Scientist: The target is the guanine nucleotide exchange factor MSS4-like protein from Sarcoptes scabiei: MAEPEEICEDPPLKFEVNDAGKNAINVYCKIPGCKSLVFLADCALLEQYERVLPIDKTETLVKRFWRIDNMYQFENVSFTQEADTKDGKIKYLACCDCEYGPIGFQDLDTKICYVACDRVCYADCSSR

The starting nanobody, numbered sequentially along its chain, is: EVQLVESGGGLVQAGGSLRLSCVASGIDISNDPLAWYRQPPGNERDWVATIINERTRYADSVKGRFTVSRDNAKNTLYLQMNSLEPEDTATYYCWDDSYDIWGQGTLVTVSS

This is the structural model for those sequences.
Amino acid sequence: MAEPEEICEDPPLKFEVNDAGKNAINVYCKIPGCKSLVFLADCALLEQYERVLPIDKTETLVKRFWRIDNMYQFENVSFTQEADTKDGKIKYLACCDCEYGPIGFQDLDTKICYVACDRVCYADCSSR
Amino acid sequence: EVQLVESGGGLVQAGGSLRLSCVASGIDISNDPLAWYRQPPGNERDWVATIINERTRYADSVKGRFTVSRDNAKNTLYLQMNSLEPEDTATYYCWDDSYDIWGQGTLVTVSS
Repeated sequence: MAEPEEICEDPPLKFEVNDAGKNAINVYCKIPGCKSLVFLADCALLEQYERVLPIDKTETLVKRFWRIDNMYQFENVSFTQEADTKDGKIKYLACCDCEYGPIGFQDLDTKICYVACDRVCYADCSSR
Repeated sequence: EVQLVESGGGLVQAGGSLRLSCVASGIDISNDPLAWYRQPPGNERDWVATIINERTRYADSVKGRFTVSRDNAKNTLYLQMNSLEPEDTATYYCWDDSYDIWGQGTLVTVSS
């Protein structure tokens, strides 16, 4: 037993994925009291994609993203100014209603959007 | 090392006012999403108020009576509670979203 199990470092999924590999339920802003709908059920593919989000005050590796290929599938998302990163030009995504963010990013070469699974909510986040 | 500490709770008569403070140490809470929650006796924690940047939001039960604010120079979050009612009796907690950290709570008791 030389190494701990990865289960301790990879939290269980808090959401369901449907048979198409997409979000089974609606996705909301994580900020208590906001209730802004980010995207509807059956819009985004779950993707294992490891990236450190540059706005995270802790060095938390984000390992799971919702992938959205068409920006018009968002209900309430704002795109920030362009940023040059080591991996290319992006725009950061934020909640349109409360401006919480970044919750993800858009790759400006591919136009594919990625929303961090841990930066959004899958139920009412007003109770903790 | 890293902590949020609430203070300012106590016993107050209905209709009275209290100001709660939440002082952060070991972290910089400037520009973080911050919130107040409360836990009435025997119940779950309920959201009370949120401040993100300069925007504030309130639970319906406290709108018009409570005001959340912050002083980034003092690394402190505040909750001004006016027109207190017995239903406001609870332990009040502050929360910092960026660090996902809670304070230990401060008890507010409102008597009729």

All structures and binding effects here are computational predictions, not experimental measurements.

The first variant combines I52M in the binder's CDR2 with S98N in CDR3. I52 rests against target Y100, and S98 grazes target D56. Does it gain or lose affinity?

Colleague: It loses predicted affinity. No reliable binding pose emerges, so the contacts can't tell us which swap is responsible.

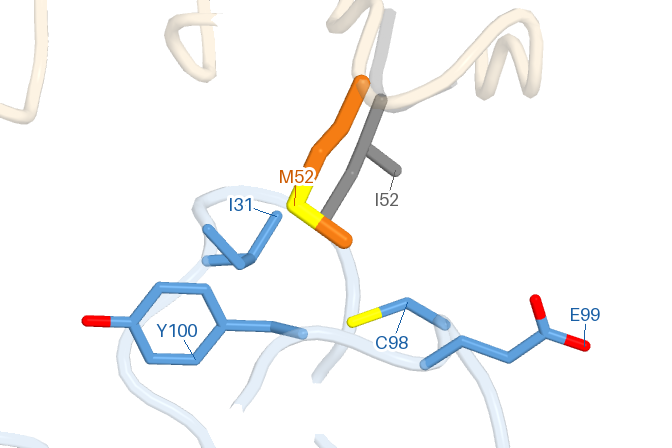
Close-up of I52M with target I31, C98, E99 and Y100, showing the old side chain in gray, the new in orange and the target in blue. Throughout, dashed lines are the polar contacts of just the one model drawn; the discussion ignores those that don't recur across predictions.

Scientist: Binder Y99, in CDR3, lies against target K57. What does Y99R do to affinity?

Colleague: It lowers it in the prediction, and the pose becomes uncertain. Replacing an aromatic ring with a positive charge beside a lysine may cause repulsion.

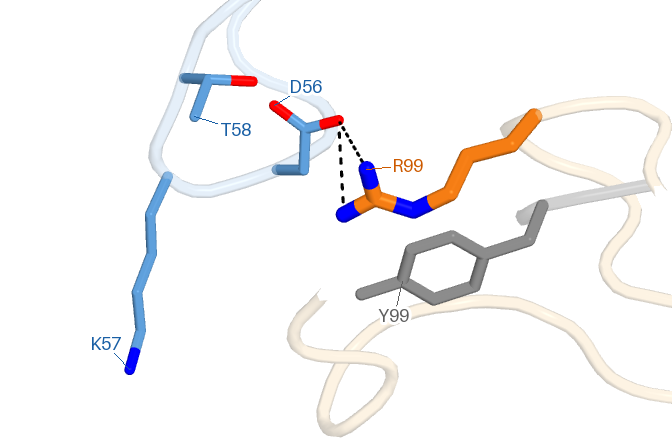
Y99R with target D56, K57 and T58.

Scientist: Is Y99Q, a neutral replacement for the same ring beside target K57, an upgrade?

Colleague: No, it's a predicted downgrade, again without a dependable pose. Since glutamine also fails, charge can't be the whole explanation, and the ring itself may help this design.

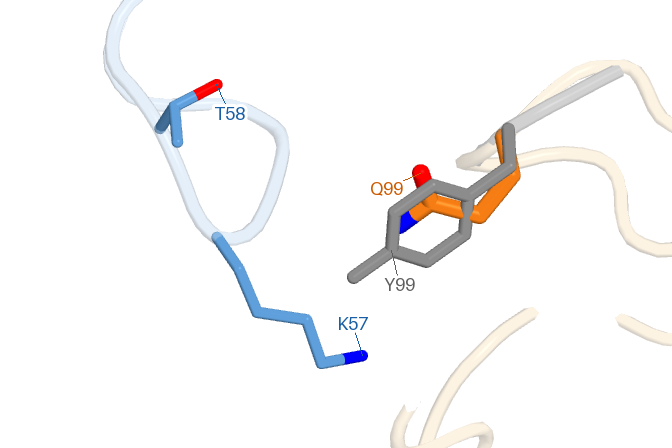
Y99Q with target K57 and T58.

Scientist: Next come N53G and S98A. Binder N53, in CDR2, has no lasting target contact, and S98 skims target D56. Which way does binding change?

Colleague: Downward, by prediction. The binder has no settled placement, and such marginal contacts don't explain why.

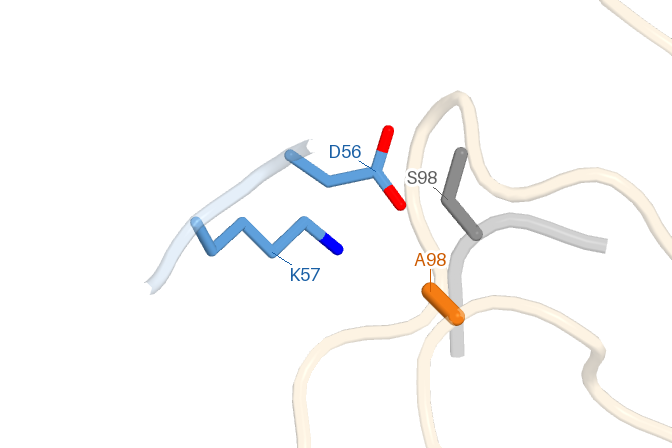
S98A with target D56 and K57.

Scientist: In CDR1, binder S30 hydrogen-bonds through its backbone to target K57, while D32 touches that lysine and forms a salt bridge with it. Where does affinity move with S30D and D32N?

Colleague: Predicted affinity moves down, and the pose is unresolved. Asparagine can't keep the salt bridge, which may matter, but the swaps aren't separated here.

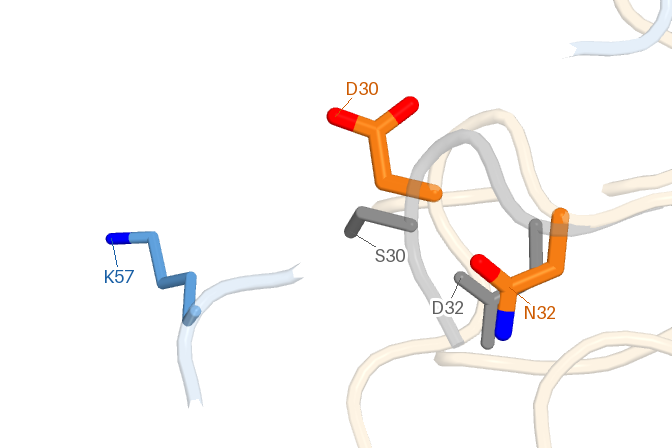
D32N and S30D with target K57.

Scientist: Binder I52 contacts target Y100. R57, also in CDR2, touches target C34 and hydrogen-bonds to the backbone of target D97. True or false: I52Y with R57L would favor binding.

Colleague: True, as predicted, and this becomes the best design so far. Y52 keeps the contact with target Y100, while L57 gives up the hydrogen bond and settles against target G33 and C34. An aromatic and an aliphatic side chain plausibly suit this fairly nonpolar patch, though neither earns separate credit.

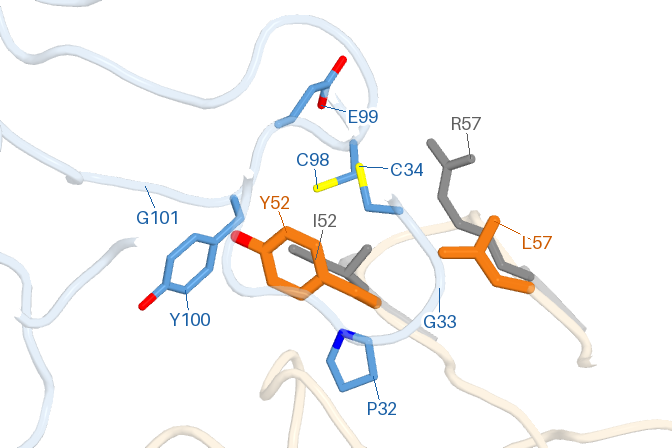
R57L and I52Y with target P32, G33, C34, C98, E99, Y100 and G101.

Scientist: On that design, consider I29V, T50H and W95D. Binder I29 brushes target K57, T50 in CDR2 hydrogen-bonds to target P32's backbone, and W95 in CDR3 lies against target P32 and R128. Is affinity gained or lost?

Colleague: The predicted loss is large, and no trustworthy pose remains. A bulky histidine may disrupt the hydrogen bond, and aspartate can't replace tryptophan's broad face. Either could contribute.

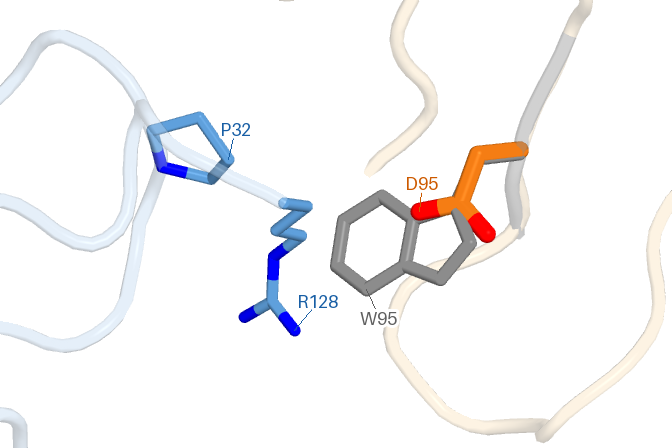
W95D, with the variant laid onto the earlier design's pose, beside target P32 and R128.

Scientist: Binder L57 covers target G33 and C34. What does L57F do?

Colleague: Nothing meaningful; predicted affinity holds steady, so leucine stays. The ring additionally reaches target I31 and C98, and binder T50 now leans on target P32. The site apparently accepts a larger hydrophobe without rewarding it.

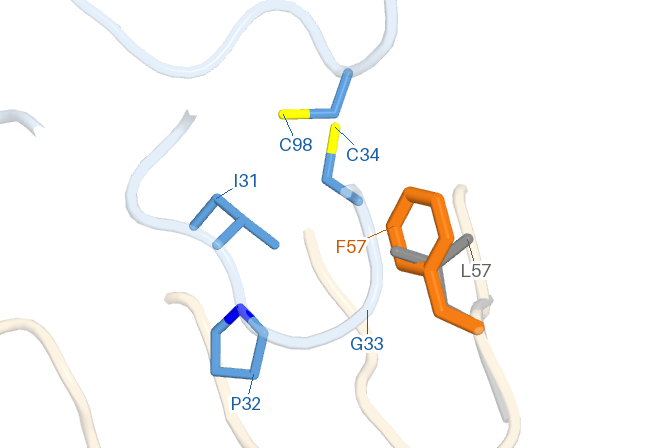
L57F with target I31, P32, G33, C34 and C98.

Scientist: Binder Y52 meets target Y100, and W95 meets target P32 and R128. Is Y52F with W95E an upgrade?

Colleague: No, the prediction is a downgrade. F52 touches target I31 and Y100, but E95 holds nothing steadily. Binder W102 loses target R128, and binder D28 and S30 lose their backbone bonds to target K57. Losing the tryptophan's surface seems the likelier cause, although the tyrosine's hydroxyl goes too.

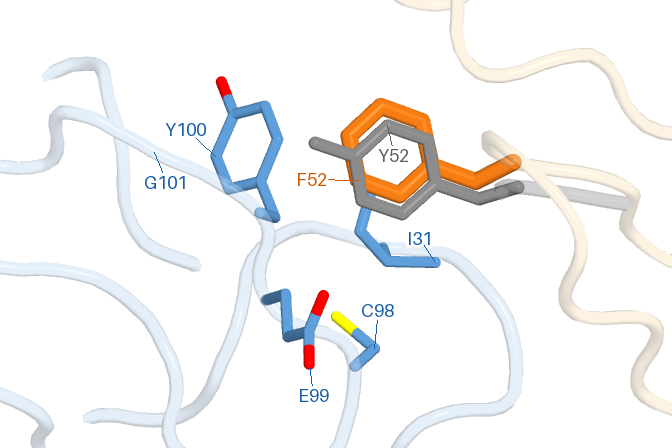
Y52F with target I31, C98, E99, Y100 and G101.

Scientist: Now take D32P, S98A and Y99N. Binder D32 has its salt bridge to target K57, S98 grazes target D56, and Y99 by now only brushes K57. In which direction does binding change?

Colleague: Neither, according to the prediction, and the swaps aren't kept. The new proline and alanine skim target D56, and the asparagine makes no stable contact. The salt bridge and CDR1's backbone bonds to target K57 vanish, suggesting this design can do without them.

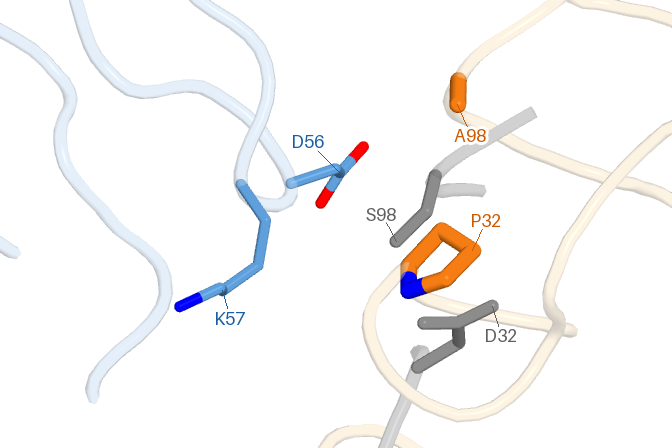
D32P and S98A with target D56 and K57.

Scientist: Which way does affinity move with S30D alone, where the binder's backbone bonds to target K57?

Colleague: Nowhere; the modelled affinity stays put, and serine remains. D30 keeps the bond, as one might expect when the side chain isn't involved.

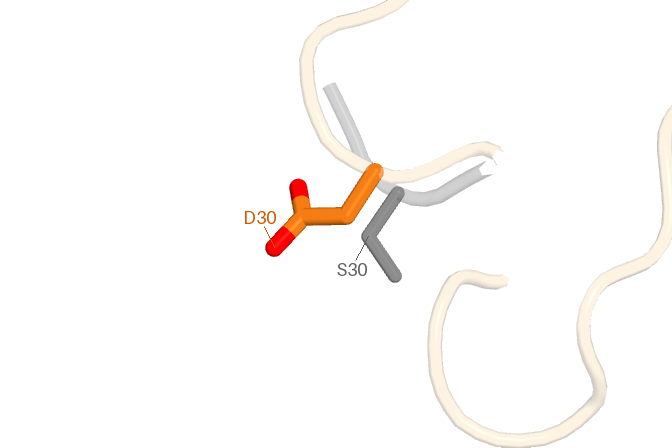
S30D, with no target residue close enough to be drawn.

Scientist: Binder S98 and Y99 lightly touch target D56 and K57, respectively. True or false: S98A with Y99R would favor binding.

Colleague: False; it is predicted to disfavor binding. A98 still grazes target D56, R99 finds no steady partner, and binder D28, S30 and D32 all let go of target K57. Those bonds seemed dispensable earlier, so the added positive charge may be the problem.

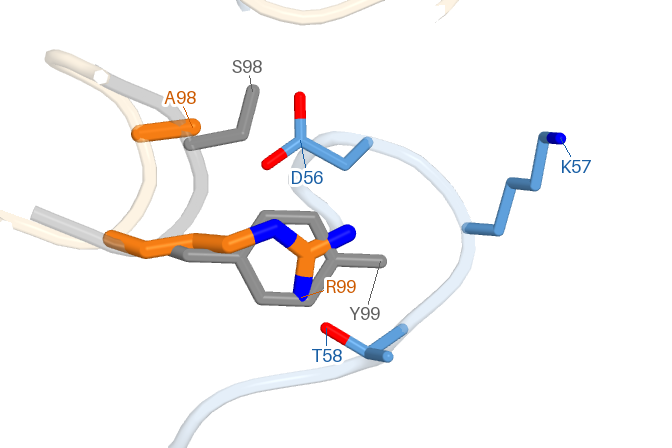
S98A and Y99R with target D56, K57 and T58.

Scientist: Binder P33, in CDR1, sits against target I31 and Y100. Does P33I gain or lose affinity?

Colleague: It gains predicted affinity and is carried forward. I33 keeps both partners, binder Y52 and L57 now reach target I31, and Y52 hydrogen-bonds to target C98's backbone. The branched side chain seems to organize a snugger hydrophobic cluster, outweighing the loss of CDR1's bonds to target K57.

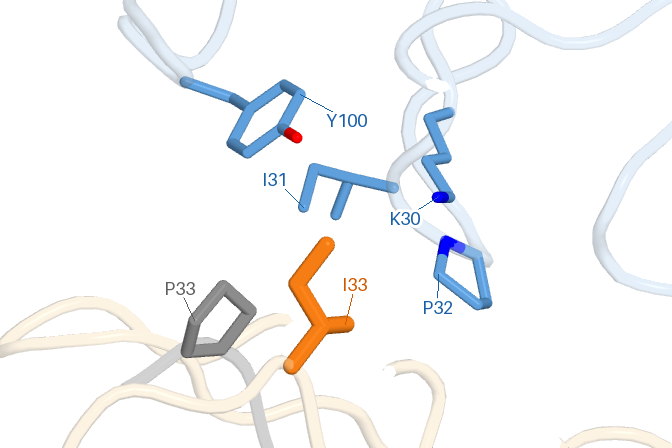
P33I with target K30, I31, P32 and Y100.

Scientist: Binder W95 lies on target P32 and R128, and D100 in CDR3 just reaches target K14. What do W95Y and D100R do?

Colleague: They lower predicted affinity, and the pose shifts. Y95 only skims target R128, while R100 sits near the positive target K30 and R128. Binder D97 picks up target P32, but binder Y37, W47 and L57 each lose a contact. Both the smaller ring and charge repulsion could be at fault.

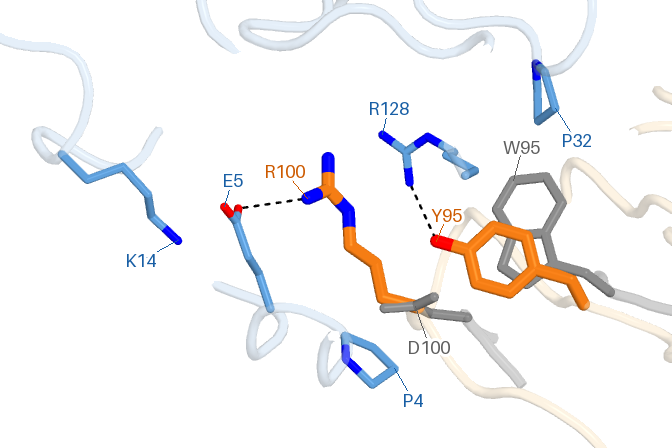
D100R and W95Y with target P4, E5, K14, P32 and R128.

Scientist: Binder S30, N31 and N53 have no lasting target contacts now. Is combining S30D, N31D and N53G an upgrade?

Colleague: Yes, a predicted upgrade, and all three are kept. The contacts don't explain it: D30 and G53 engage nothing steadily, D31 sits near the like-charged target D56, and binder D97 no longer nestles against target K30. Loop shape or overall charge might matter.

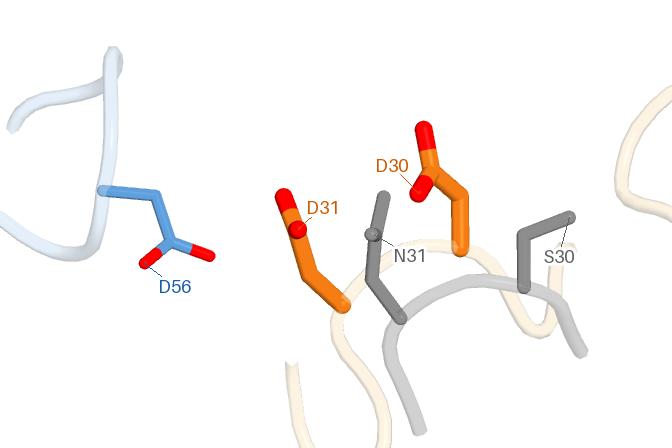
N31D and S30D with target D56.

Scientist: Consider Y52L, L57D and D97R. Binder Y52 touches target I31, C98 and Y100 and bonds to C98's backbone. L57 covers target I31 and C34, and D97 in CDR3 forms a salt bridge with target K30. Which way does binding go?

Colleague: Sharply downward in the prediction, with no credible pose. The variant removes a hydrogen-bonding ring, puts charge on a hydrophobic patch and reverses a salt-bridging charge, so the blame can't be apportioned.

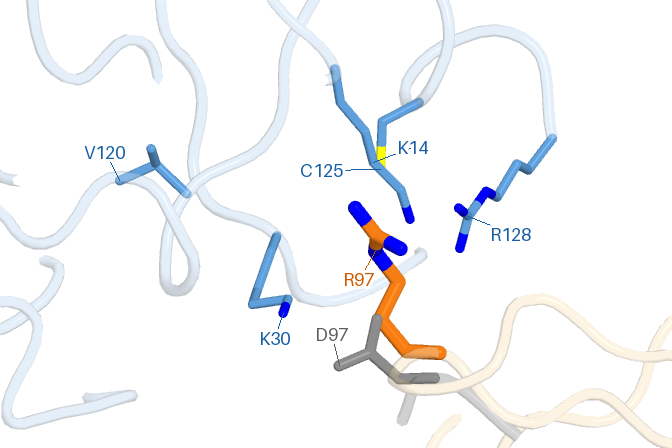
D97R, with the variant laid onto the earlier design's pose, beside target K14, K30, V120, C125 and R128.

Scientist: Binder D32 now has no steady partner, R55 in CDR2 touches and salt-bridges target E99, and D97 pairs with target K30. Where does affinity move with D32H, R55K and D97R?

Colleague: Downward, as computed. H32 stays unengaged, K55 keeps the salt bridge, and binder I33 gains target P32. R97 touches target K30 but can't pair with its charge, making that reversal the likeliest culprit.

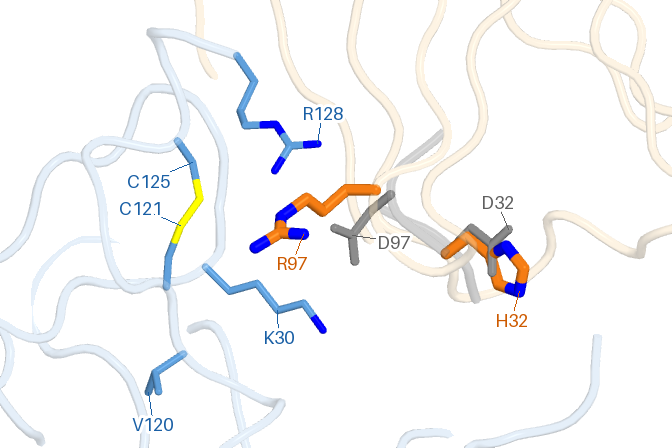
D97R and D32H with target K30, V120, C121, C125 and R128.

Scientist: Binder T50 fits against target I31 and P32 and hydrogen-bonds to P32's backbone. True or false: T50D would favor binding.

Colleague: False; predicted binding is far worse. D50 still touches target P32 but bonds to target G33's backbone instead. Binder R55 takes over the bond to target C98 from Y52, and binder L57 loses target I31. A charge amid this nonpolar cluster probably costs too much to desolvate and unsettles its neighbors.

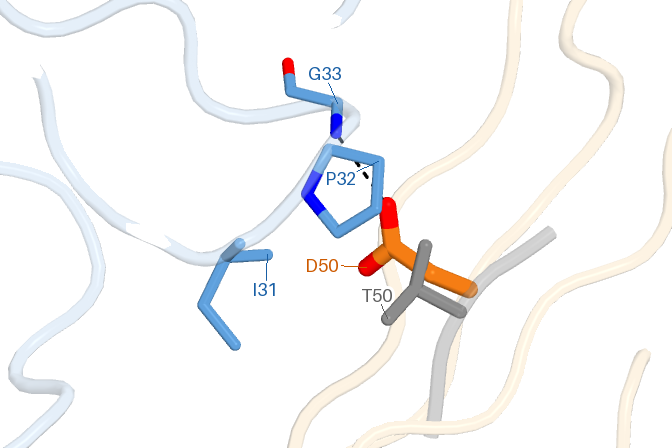
T50D with target I31, P32 and G33.

Scientist: Binder D31 lies near the like-charged target D56, and R55 pairs with target E99. Does D31N with R55K gain or lose affinity?

Colleague: Neither; predicted affinity is conserved, and the best design so far stands. N31 touches target D56 without the repulsion, K55 touches target E99 without a salt bridge, and binder L57 loses target I31. These effects may be minor or may cancel.

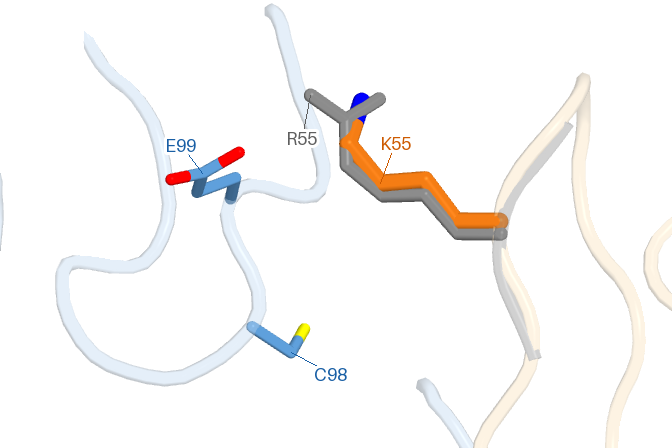
R55K with target C98 and E99.

Scientist: Which design is best overall?

Colleague: The one carrying S30D, N31D, P33I, I52Y, N53G and R57L. It is predicted to bind far better than the start, with a confidently modelled interface: EVQLVESGGGLVQAGGSLRLSCVASGIDIDDDILAWYRQPPGNERDWVATIYGERTLYADSVKGRFTVSRDNAKNTLYLQMNSLEPEDTATYYCWDDSYDIWGQGTLVTVSS

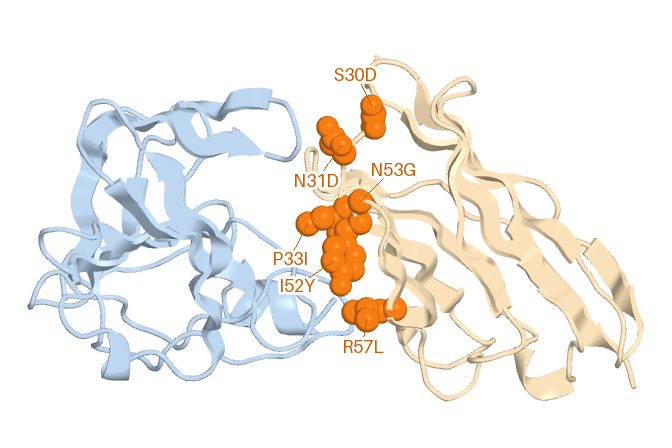
The whole final complex, with the target pale blue, the binder pale orange and the side chains that differ from the start as orange spheres.

Scientist: What does this target want from a binder?

Colleague: The predictions favor close, largely nonpolar coverage of the target's loop residues I31 to C34, plus C98 and Y100. On the binder, that means isoleucine at 33, tyrosine at 52 with its bond to target C98's backbone, and leucine or phenylalanine at 57. Small, neutral T50 bonds to target P32's backbone, while binder A35, W47 and W95 surround that proline, and Y37 and W95 meet target R128.

Around this core, they favor complementary charges: binder D97 with target K30, D100 with target R128, and R55 with target E99, where lysine seems tolerable. Bonds to target K57 appear expendable once the core improves. The clearest thing to avoid is aspartate at binder position 50. Variants that replace W95, put aspartate at 57, or put arginine at 97, 99 or 100 also fare worse in the predictions, though most of that evidence comes from combined swaps.